Researcher: The target is 7,8-dihydroneopterin aldolase from seed plants: MEGIGNGIPTGDKLILRGLKFHGFHGVKAEEKKLGQKFLVDVDAWMDLRKAGKSDNLSDTLSYTDIYRIVKEVVEGPSHDLLESVAQMIASKTFTNHSQISAVRVKVGKPHVAVHGCLDYLGVEIMRYRTIDAPN

The starting minibinder is: GLEDEIIEFILEQGEIYKDSSPDKILEFALAAAAKIDRLPPEEAEELMSIFMDYLYEMLLKEDYSDEEAERILEEYRRRIEEARNQ

Modelled complex:
């Protein structure tokens, strides 16, 4: 229940910022054939108190585990929509790491020409295990 | 169509130039940019942006650091712009 109130989770979280991978997501031919850079941020809520007291790697979730999920999805099979990319990252995070109660995923394309030049175009989603986790 | 032909040129030449020096990759970049500029402006801008990302990825696979690759890519952008103004 904590972290669902006003739609913004509260409490301890793991933070990954600025993940960059080349992927082939999009509906346009050049996107599917040549690919482009995708930028991903992830916040993953989980209790960090035990790891903070023990100083043991086994009491936390390695940042590398989330990094690998993002890499696999972005470098994996093409999705037409950024929403689908973000959703798959969230779903895999919940499936692989039962200790994560909520996840925020931001996926974007730097520099997209849509009605002129843009510096950034992306989506940001919030997912909660109690509502959104796959069974 | 013309865009599909340009994409195929980029893929074919990119495979040939992938292990080349930055100066050789620049020759490829200038040739591709000239072809891209034959497209209508909006399409050219879109494909050029994608092509620059393609070149960046090529440089990273050749073990340049992010900083080195960005510096080299910035020089390519300058050289392409110079060629456009001739």
């Amino acid at each position: 229940m904590e972290g669902i109130g006003n739609g913004i989770p509260t409490g301890d979280k793991l933070i990954l910022r600025g993940l960059k991978f080349h992927g082939f997501h999009g509906v346009k031919a050049e996107e599917k054939k040549l690919g482009q850079k995708f930028l991903v941020d992830v916040d993953a809520w989980m209790d960090l108190r035990k790891a903070g007291k023990s100083d043991n790697l086994s009491d936390t979730l390695s940042y590398t585990d989330i990094y690998r999920i993002v890499k696999e999805v972005v470098e994996g099979p093409s999705h037409d929509l950024l929403e689908s990319v973000a959703q798959m990252i969230a779903s895999k995070t919940f499936t692989n790491h039962s200790q994560i109660s909520a996840v925020r995923v931001k996926v974007g394309k730097p520099h997209v020409a849509v009605h002129g030049c843009l510096d950034y175009l992306g989506v940001e989603i919030m997912r909660y295990r109690t509502i959104d986790a796959p069974n | 169509g013309l865009e599909d032909e340009i994409i195929e040129f980029i893929l074919e030449q990119g495979e040939i130039y992938k292990d080349s020096s930055p100066d050789k990759i620049l020759e490829f970049a200038l040739a591709a940019a000239a072809k891209i500029d034959r497209l209508p402006p909006e399409e050219a801008e879109e494909l050029m942006s994608i092509f620059m990302d393609y070149l960046y990825e090529m440089l990273l696979k050749e073990d340049y650091s992010d900083e080195e690759a960005e510096r080299i890519l910035e020089e390519y952008r300058r050289r392409i712009e110079e060629a456009r103004n001739q």

Modeller: All structures and binding outcomes here are predicted, and none is measured.

Researcher: Compared with the starting design, does mutating the binder with Tyr54→Met and Glu57→Ser improve binding?

Modeller: No, predicted binding declines. The mutations remove an aromatic ring and a negative charge from the binder's third helix. Neither design can be placed reliably on the target, so contacts cannot explain the difference. The starting design remains the current lead.

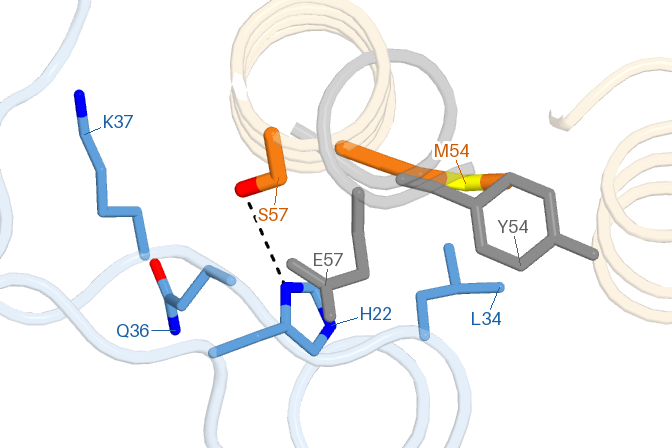
Binder mutations Tyr54→Met and Glu57→Ser near target His22, Leu34, Gln36 and Lys37, with old side chains gray, new ones orange and target residues blue. In every panel, a dashed line is a polar contact in that particular model; the text counts only contacts that most of the models share.

Researcher: Could Glu46→His with Tyr56→Asp weaken the interaction?

Modeller: Unlikely; it is predicted to strengthen it greatly, and the binder now adopts a well-defined position. On the third helix, His46 hydrogen-bonds to target Glu30 and rests against Glu30, Glu31 and Ala113, while Asp56 forms a salt bridge with target Lys37. Removing an acid beside two target glutamates and adding one beside a lysine both make electrostatic sense, though their contributions cannot be separated. This variant becomes the current lead.

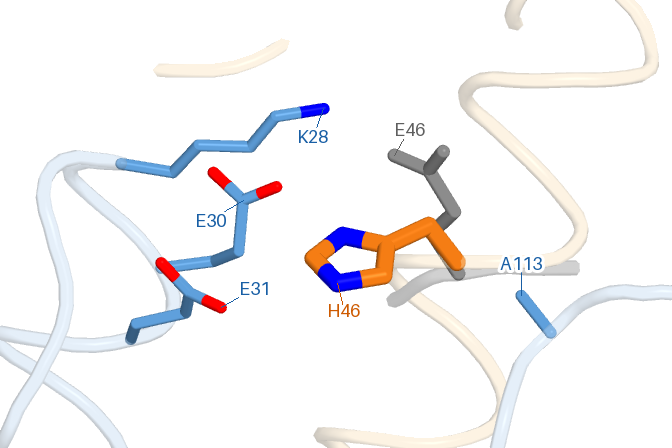
Binder Glu46→His beside target Lys28, Glu30, Glu31 and Ala113.

Researcher: Do Leu11→Phe and Ile50→Thr improve complementarity at the interface?

Modeller: No, modelled binding worsens sharply, with no reliable placement left. In the current lead, Leu11 on the first helix contacts target Lys33 and Leu34, and Ile50 on the third lies against target Glu30, Leu34 and Gln36. Phenylalanine may be too bulky, or threonine too small and polar, to preserve the packing around Leu34.

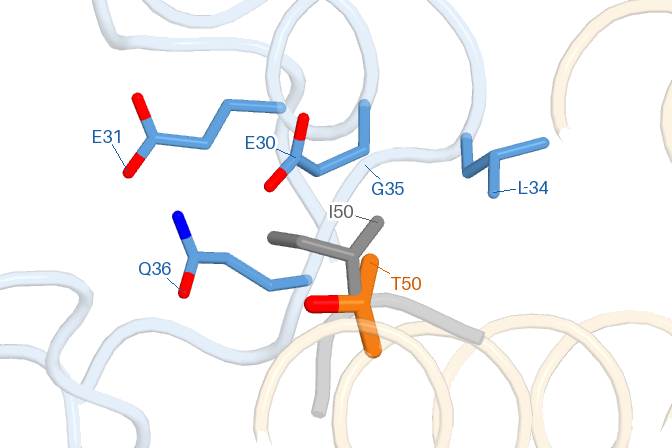
Binder Ile50→Thr beside target Glu30, Leu34 and Gln36.

Researcher: Is binding enhanced by the variant with Ser49→Thr and Leu60→Tyr?

Modeller: No, it is predicted to be greatly diminished. Both sites lie on the third helix, where Ser49 grazes target His111 and Ala113, and Leu60 just reaches target Lys37. Thr49 settles against His111 and binder His46 picks up target Lys28, while Tyr60 makes no lasting contact. These modest shifts do not explain so large a loss.

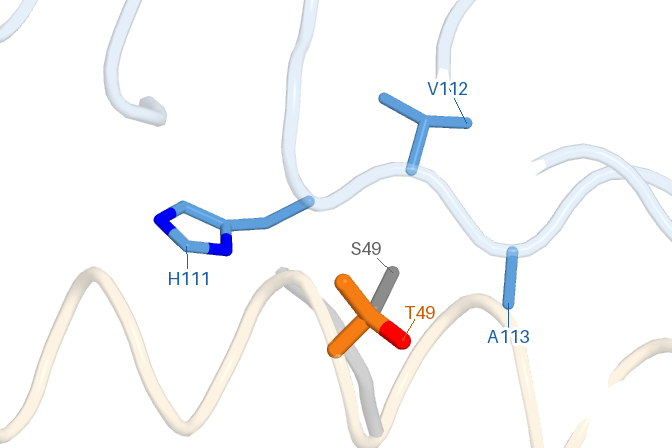
Binder Ser49→Thr beside target His111, Val112 and Ala113.

Researcher: Against the current lead, does Asp53→Glu improve binding?

Modeller: No, predicted binding declines. Asp53, on the third helix, fits against target Gln36 and Lys37 and hydrogen-bonds to the Lys37 backbone. Glutamate loses that bond and only brushes those residues and target His111. The charge is the same, so side-chain length seems to matter.

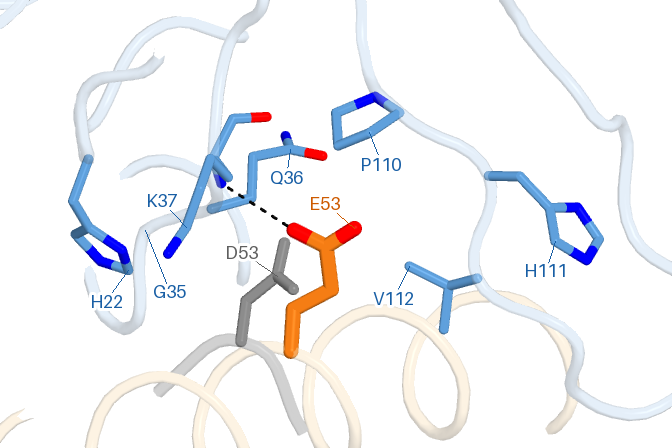
Binder Asp53→Glu among target Gln36, Lys37 and His111.

Researcher: Could Ile50→Arg with Asp53→Tyr weaken the interaction?

Modeller: Yes, the prediction is much weaker binding, with no dependable arrangement of the complex. Arginine puts a long, charged chain where Ile50 meets target Leu34, and tyrosine puts a large ring where Asp53 bonds to the target backbone. Either could spoil the fit.

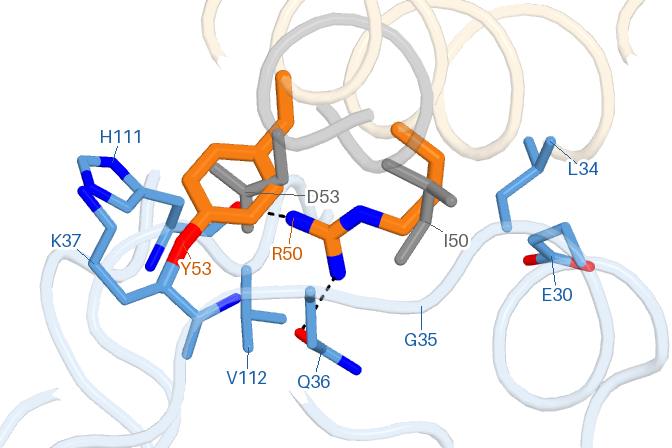
Binder Ile50→Arg and Asp53→Tyr near target Glu30, Leu34, Gln36 and Lys37.

Researcher: Does Glu45→Val improve complementarity?

Modeller: No, computed binding is essentially unchanged. Glu45, on the third helix, leans on target Ala113, whereas valine has no persistent partner. That contact appears dispensable in this design, and the current lead keeps Glu45.

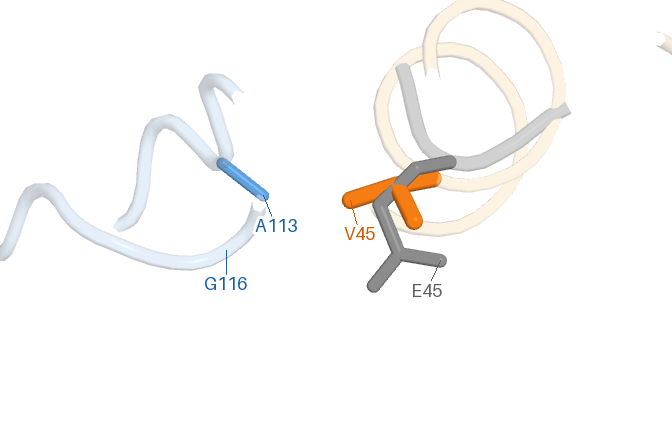
Binder Glu45→Val near target Ala113 and Gly116.

Researcher: Is binding enhanced by Glu8→Asp together with Glu57→Ala?

Modeller: No, predicted binding falls steeply, and the binder's position becomes uncertain. In the current lead, Glu8 on the first helix forms a salt bridge with target Lys33, while Glu57 forms one with target Lys37 and touches target His22. Aspartate shortens the first acid and alanine removes the second, so either pairing could be at fault.

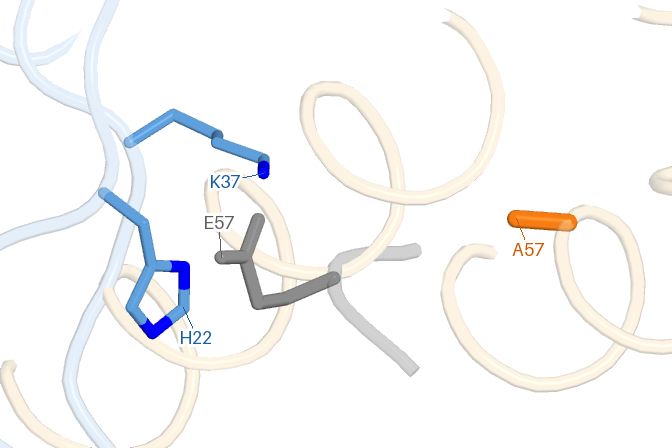
Binder Glu57→Ala near target His22 and Lys37, with the variant laid onto the earlier design's pose.

Researcher: Compared with the current lead, does the variant with Glu3→Leu and Glu62→Gln bind better?

Modeller: Yes, predicted binding improves. Glu3, on the first helix, sits close to the like charge of target Glu30, while the neutral leucine just skims that residue. Position 62, on the third helix, makes no stable target contact before or after. Relief of repulsion is a plausible reason, although neither mutation is tested alone. Both enter the current lead.

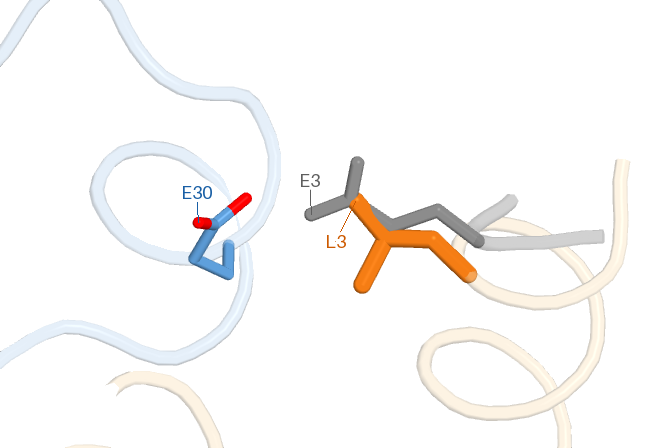
Binder Glu3→Leu beside target Glu30.

Researcher: Could Glu57→Ala on its own weaken the interaction?

Modeller: Yes, it is expected to weaken it severely, leaving no trustworthy binding position. Alanine cannot form the salt bridge to target Lys37 and offers little surface to target His22. This suggests that losing Glu57 could also account for the earlier drop alongside Glu8→Asp.

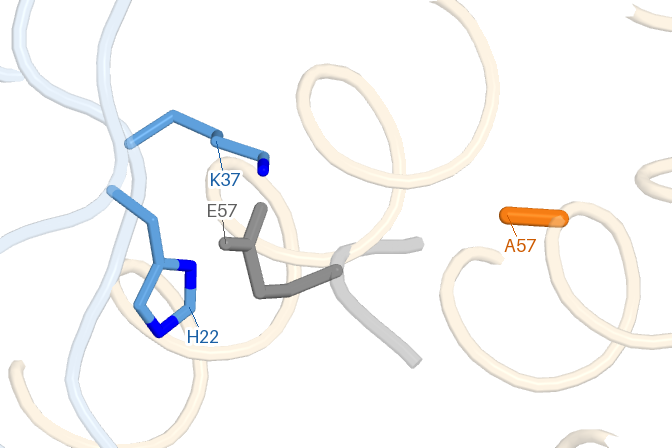
Binder Glu57→Ala superposed on the earlier design's pose, beside target His22 and Lys37.

Researcher: Do Ile7→Val and Asp53→Lys make the surfaces more complementary?

Modeller: No, modelled binding is far worse. On the first helix, Val7 keeps target Glu30, Lys33 and Leu34 but loses Ala29. Lys53 hydrogen-bonds to target Gln36 and the Pro110 backbone, giving up aspartate's bonds to His111 and the Lys37 backbone. Binder His46 gains target Lys28, but binder Ile50 and Asp56 stop packing against Gln36 and Lys37, respectively. The new contacts apparently do not make up for the old ones.

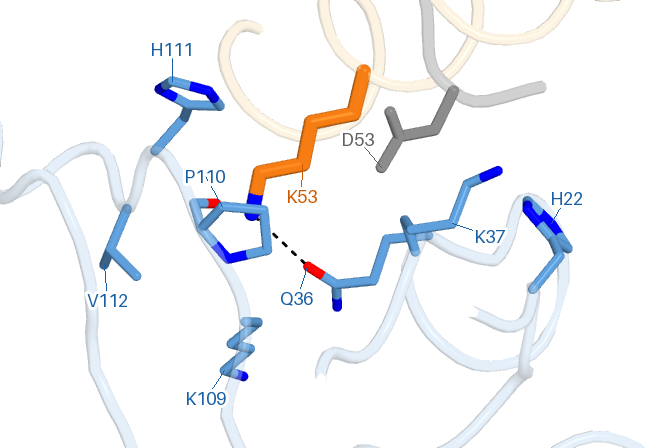
Binder Asp53→Lys among target Gln36, Lys37, Pro110 and His111.

Researcher: Is binding enhanced by His46→Phe with Glu57→Pro?

Modeller: No, it is diminished in the prediction. Phe46 spreads across target Lys28, Glu30, Glu31, His111, Val112 and Ala113, and binder Leu3 closes on Glu30, but histidine's hydrogen bond to Glu30 is gone. Pro57 loses target His22 and Lys37 and may strain its helix. The drop is milder than with Glu57→Ala, so the ring might compensate in part, but its own effect is unknown.

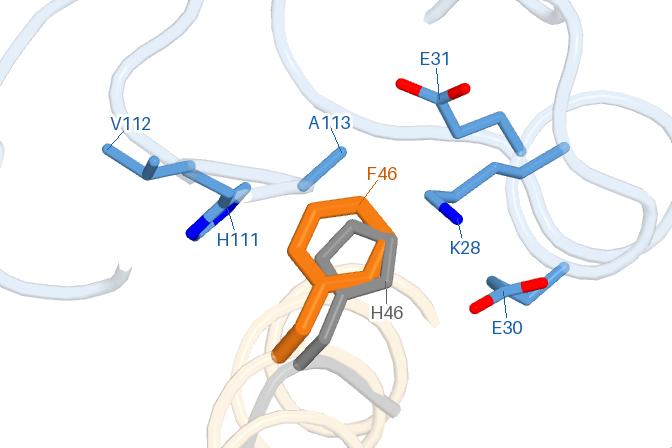
Binder His46→Phe among target Lys28, Glu30, Glu31, His111, Val112 and Ala113.

Researcher: Relative to the current lead, do Ile7→Lys and Ile10→Tyr improve binding?

Modeller: No, predicted binding declines drastically, and the binder has no clear placement. Both first-helix isoleucines touch target Leu34 in the current lead, with Ile7 also against target Ala29, Glu30 and Lys33. A charge or a bulky polar ring probably disturbs that close packing.

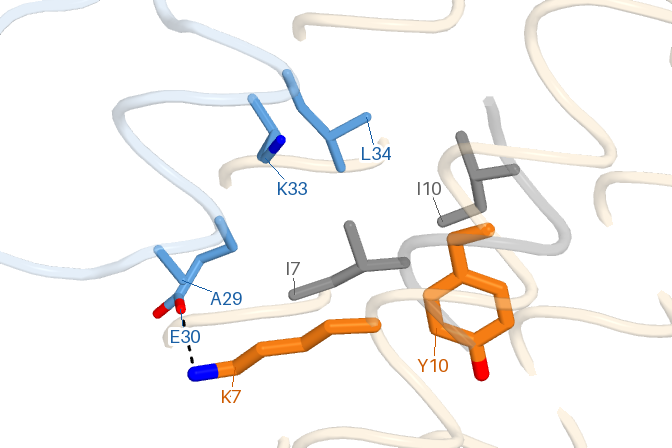
Binder Ile7→Lys and Ile10→Tyr near target Ala29, Glu30, Lys33 and Leu34.

Researcher: Could Asp63→Gly weaken the interaction?

Modeller: Unlikely; the modelled interaction is stronger. Position 63 lies in a binder loop and has no sustained target contact with either residue. Elsewhere, binder Ser49 now packs against target Ala113, and binder Asp53 against target His111. Glycine's backbone freedom may let the third helix seat better, though that is an indirect inference. Gly63 joins the current lead.

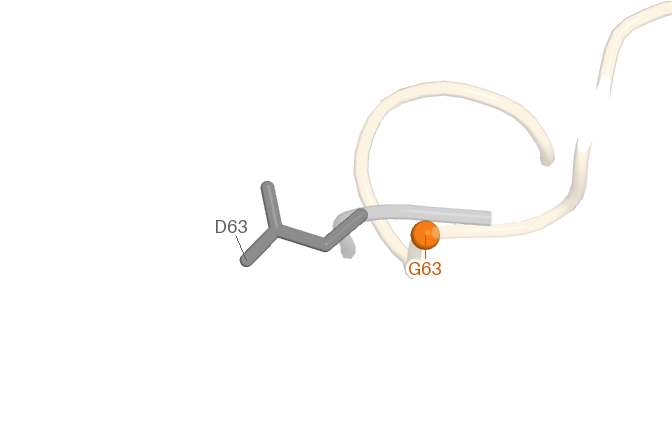
Binder Asp63→Gly, with no target residue close enough to be drawn.

Researcher: Does Ser49→Leu improve the fit at the interface?

Modeller: No, computed binding worsens. Serine sits against target Ala113, whereas leucine contacts target His111 instead. Threonine also favors His111 in the earlier paired variant, so a small side chain may suit this target loop best.

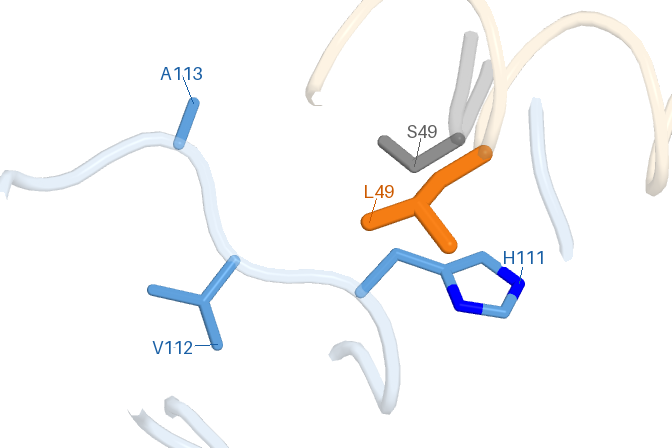
Binder Ser49→Leu beside target His111, Val112 and Ala113.

Researcher: Is binding enhanced by Asp53→Pro with Leu60→Lys?

Modeller: No, it is predicted to be much reduced. Pro53 loses the hydrogen bonds to target His111 and the Lys37 backbone, and only grazes target His22, Gln36 and Lys37. Lys60 lacks leucine's light touch on Lys37, and binder Asp56 stops packing there too. Lost bonds and a helix distorted by proline are likely causes, though Lys60 may contribute.

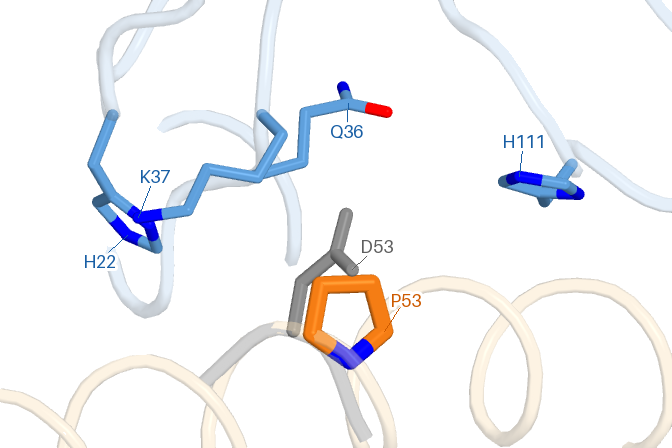
Binder Asp53→Pro near target His22, Gln36, Lys37 and His111.

Researcher: Does the variant with Tyr54→Trp and Leu60→Trp bind better than the current lead?

Modeller: No, predicted binding declines. Trp54 rests on target Leu34 as tyrosine does, and Trp60 finds no steady partner. Binder His46 gains target Ala113 as binder Ser49 loses it, and binder Asp53 gains a salt bridge to target Lys37 as binder Asp56 loses its packing there. The larger rings may shift the helix, but these exchanges give no clear cause.

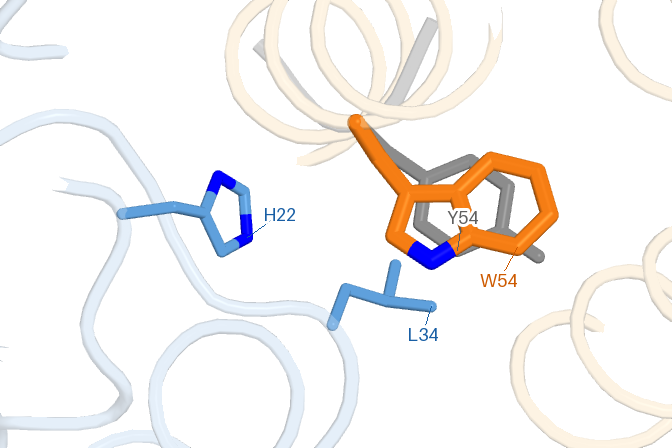
Binder Tyr54→Trp near target His22 and Leu34.

Researcher: Could Ile7→Leu weaken the interaction?

Modeller: Yes, it is predicted to weaken it. Leucine keeps target Ala29, Glu30 and Leu34 but loses Lys33, which binder Leu11 picks up. Binder Ser49 moves from target Ala113 to His111, while binder His46 gains Ala113. Since leucine matches isoleucine in size, the branching shape probably matters here.

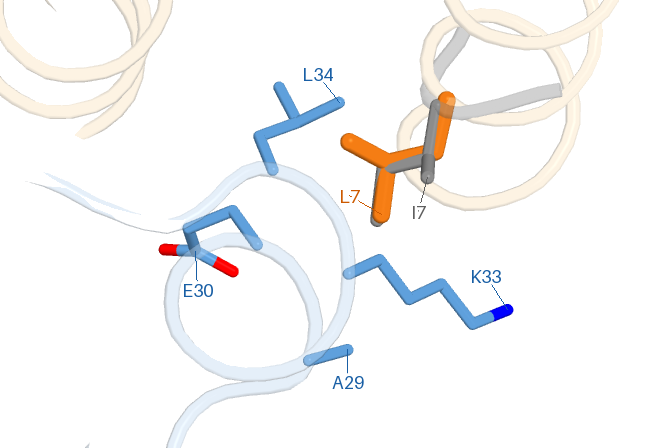
Binder Ile7→Leu beside target Ala29, Glu30, Lys33 and Leu34.

Researcher: Which design ranks best overall?

Modeller: The one carrying Glu3→Leu, Glu46→His, Tyr56→Asp, Glu62→Gln and Asp63→Gly. It has a confidently modelled interface and is predicted to bind far better than the start. Its sequence is: GLLDEIIEFILEQGEIYKDSSPDKILEFALAAAAKIDRLPPEEAEHLMSIFMDYLDEMLLKQGYSDEEAERILEEYRRRIEEARNQ

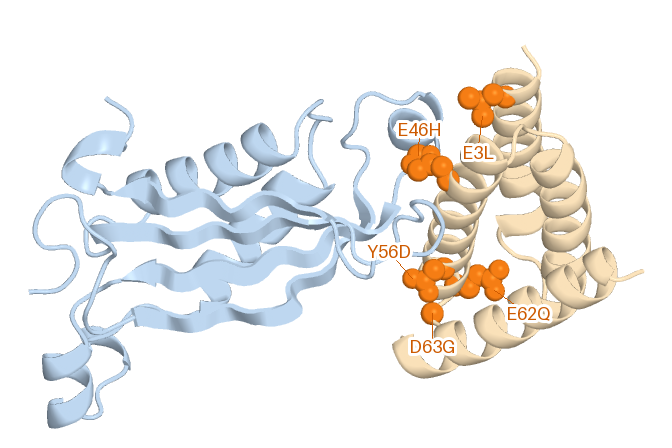
The whole final complex, with the target pale blue, the binder pale orange and side chains that differ from the start as orange spheres.

Researcher: What does this target want from a binder?

Modeller: The predictions favor a hydrophobic cluster around target Leu34, built from binder Ile7, Ile10, Leu11, Ile50 and Tyr54, with isoleucine preferred even over leucine at position 7. They also favor acids around target Lys37: binder Asp56 and Glu57 for salt bridges, and the short Asp53 for hydrogen bonds to that lysine's backbone and to target His111.

Near target Glu30 they lean away from acids, with a hydrogen-bonding histidine at binder position 46 and a neutral residue at position 3, though each arrives with a second mutation. A small serine suits binder position 49, and glycine suits the loop at 63.

The predictions argue against removing the acid at binder position 57, lengthening Asp53 or enlarging Ser49. Less directly, the paired variants warn against prolines in the third helix, bulky or charged replacements for Leu60, and added charge or larger rings in the hydrophobic cluster.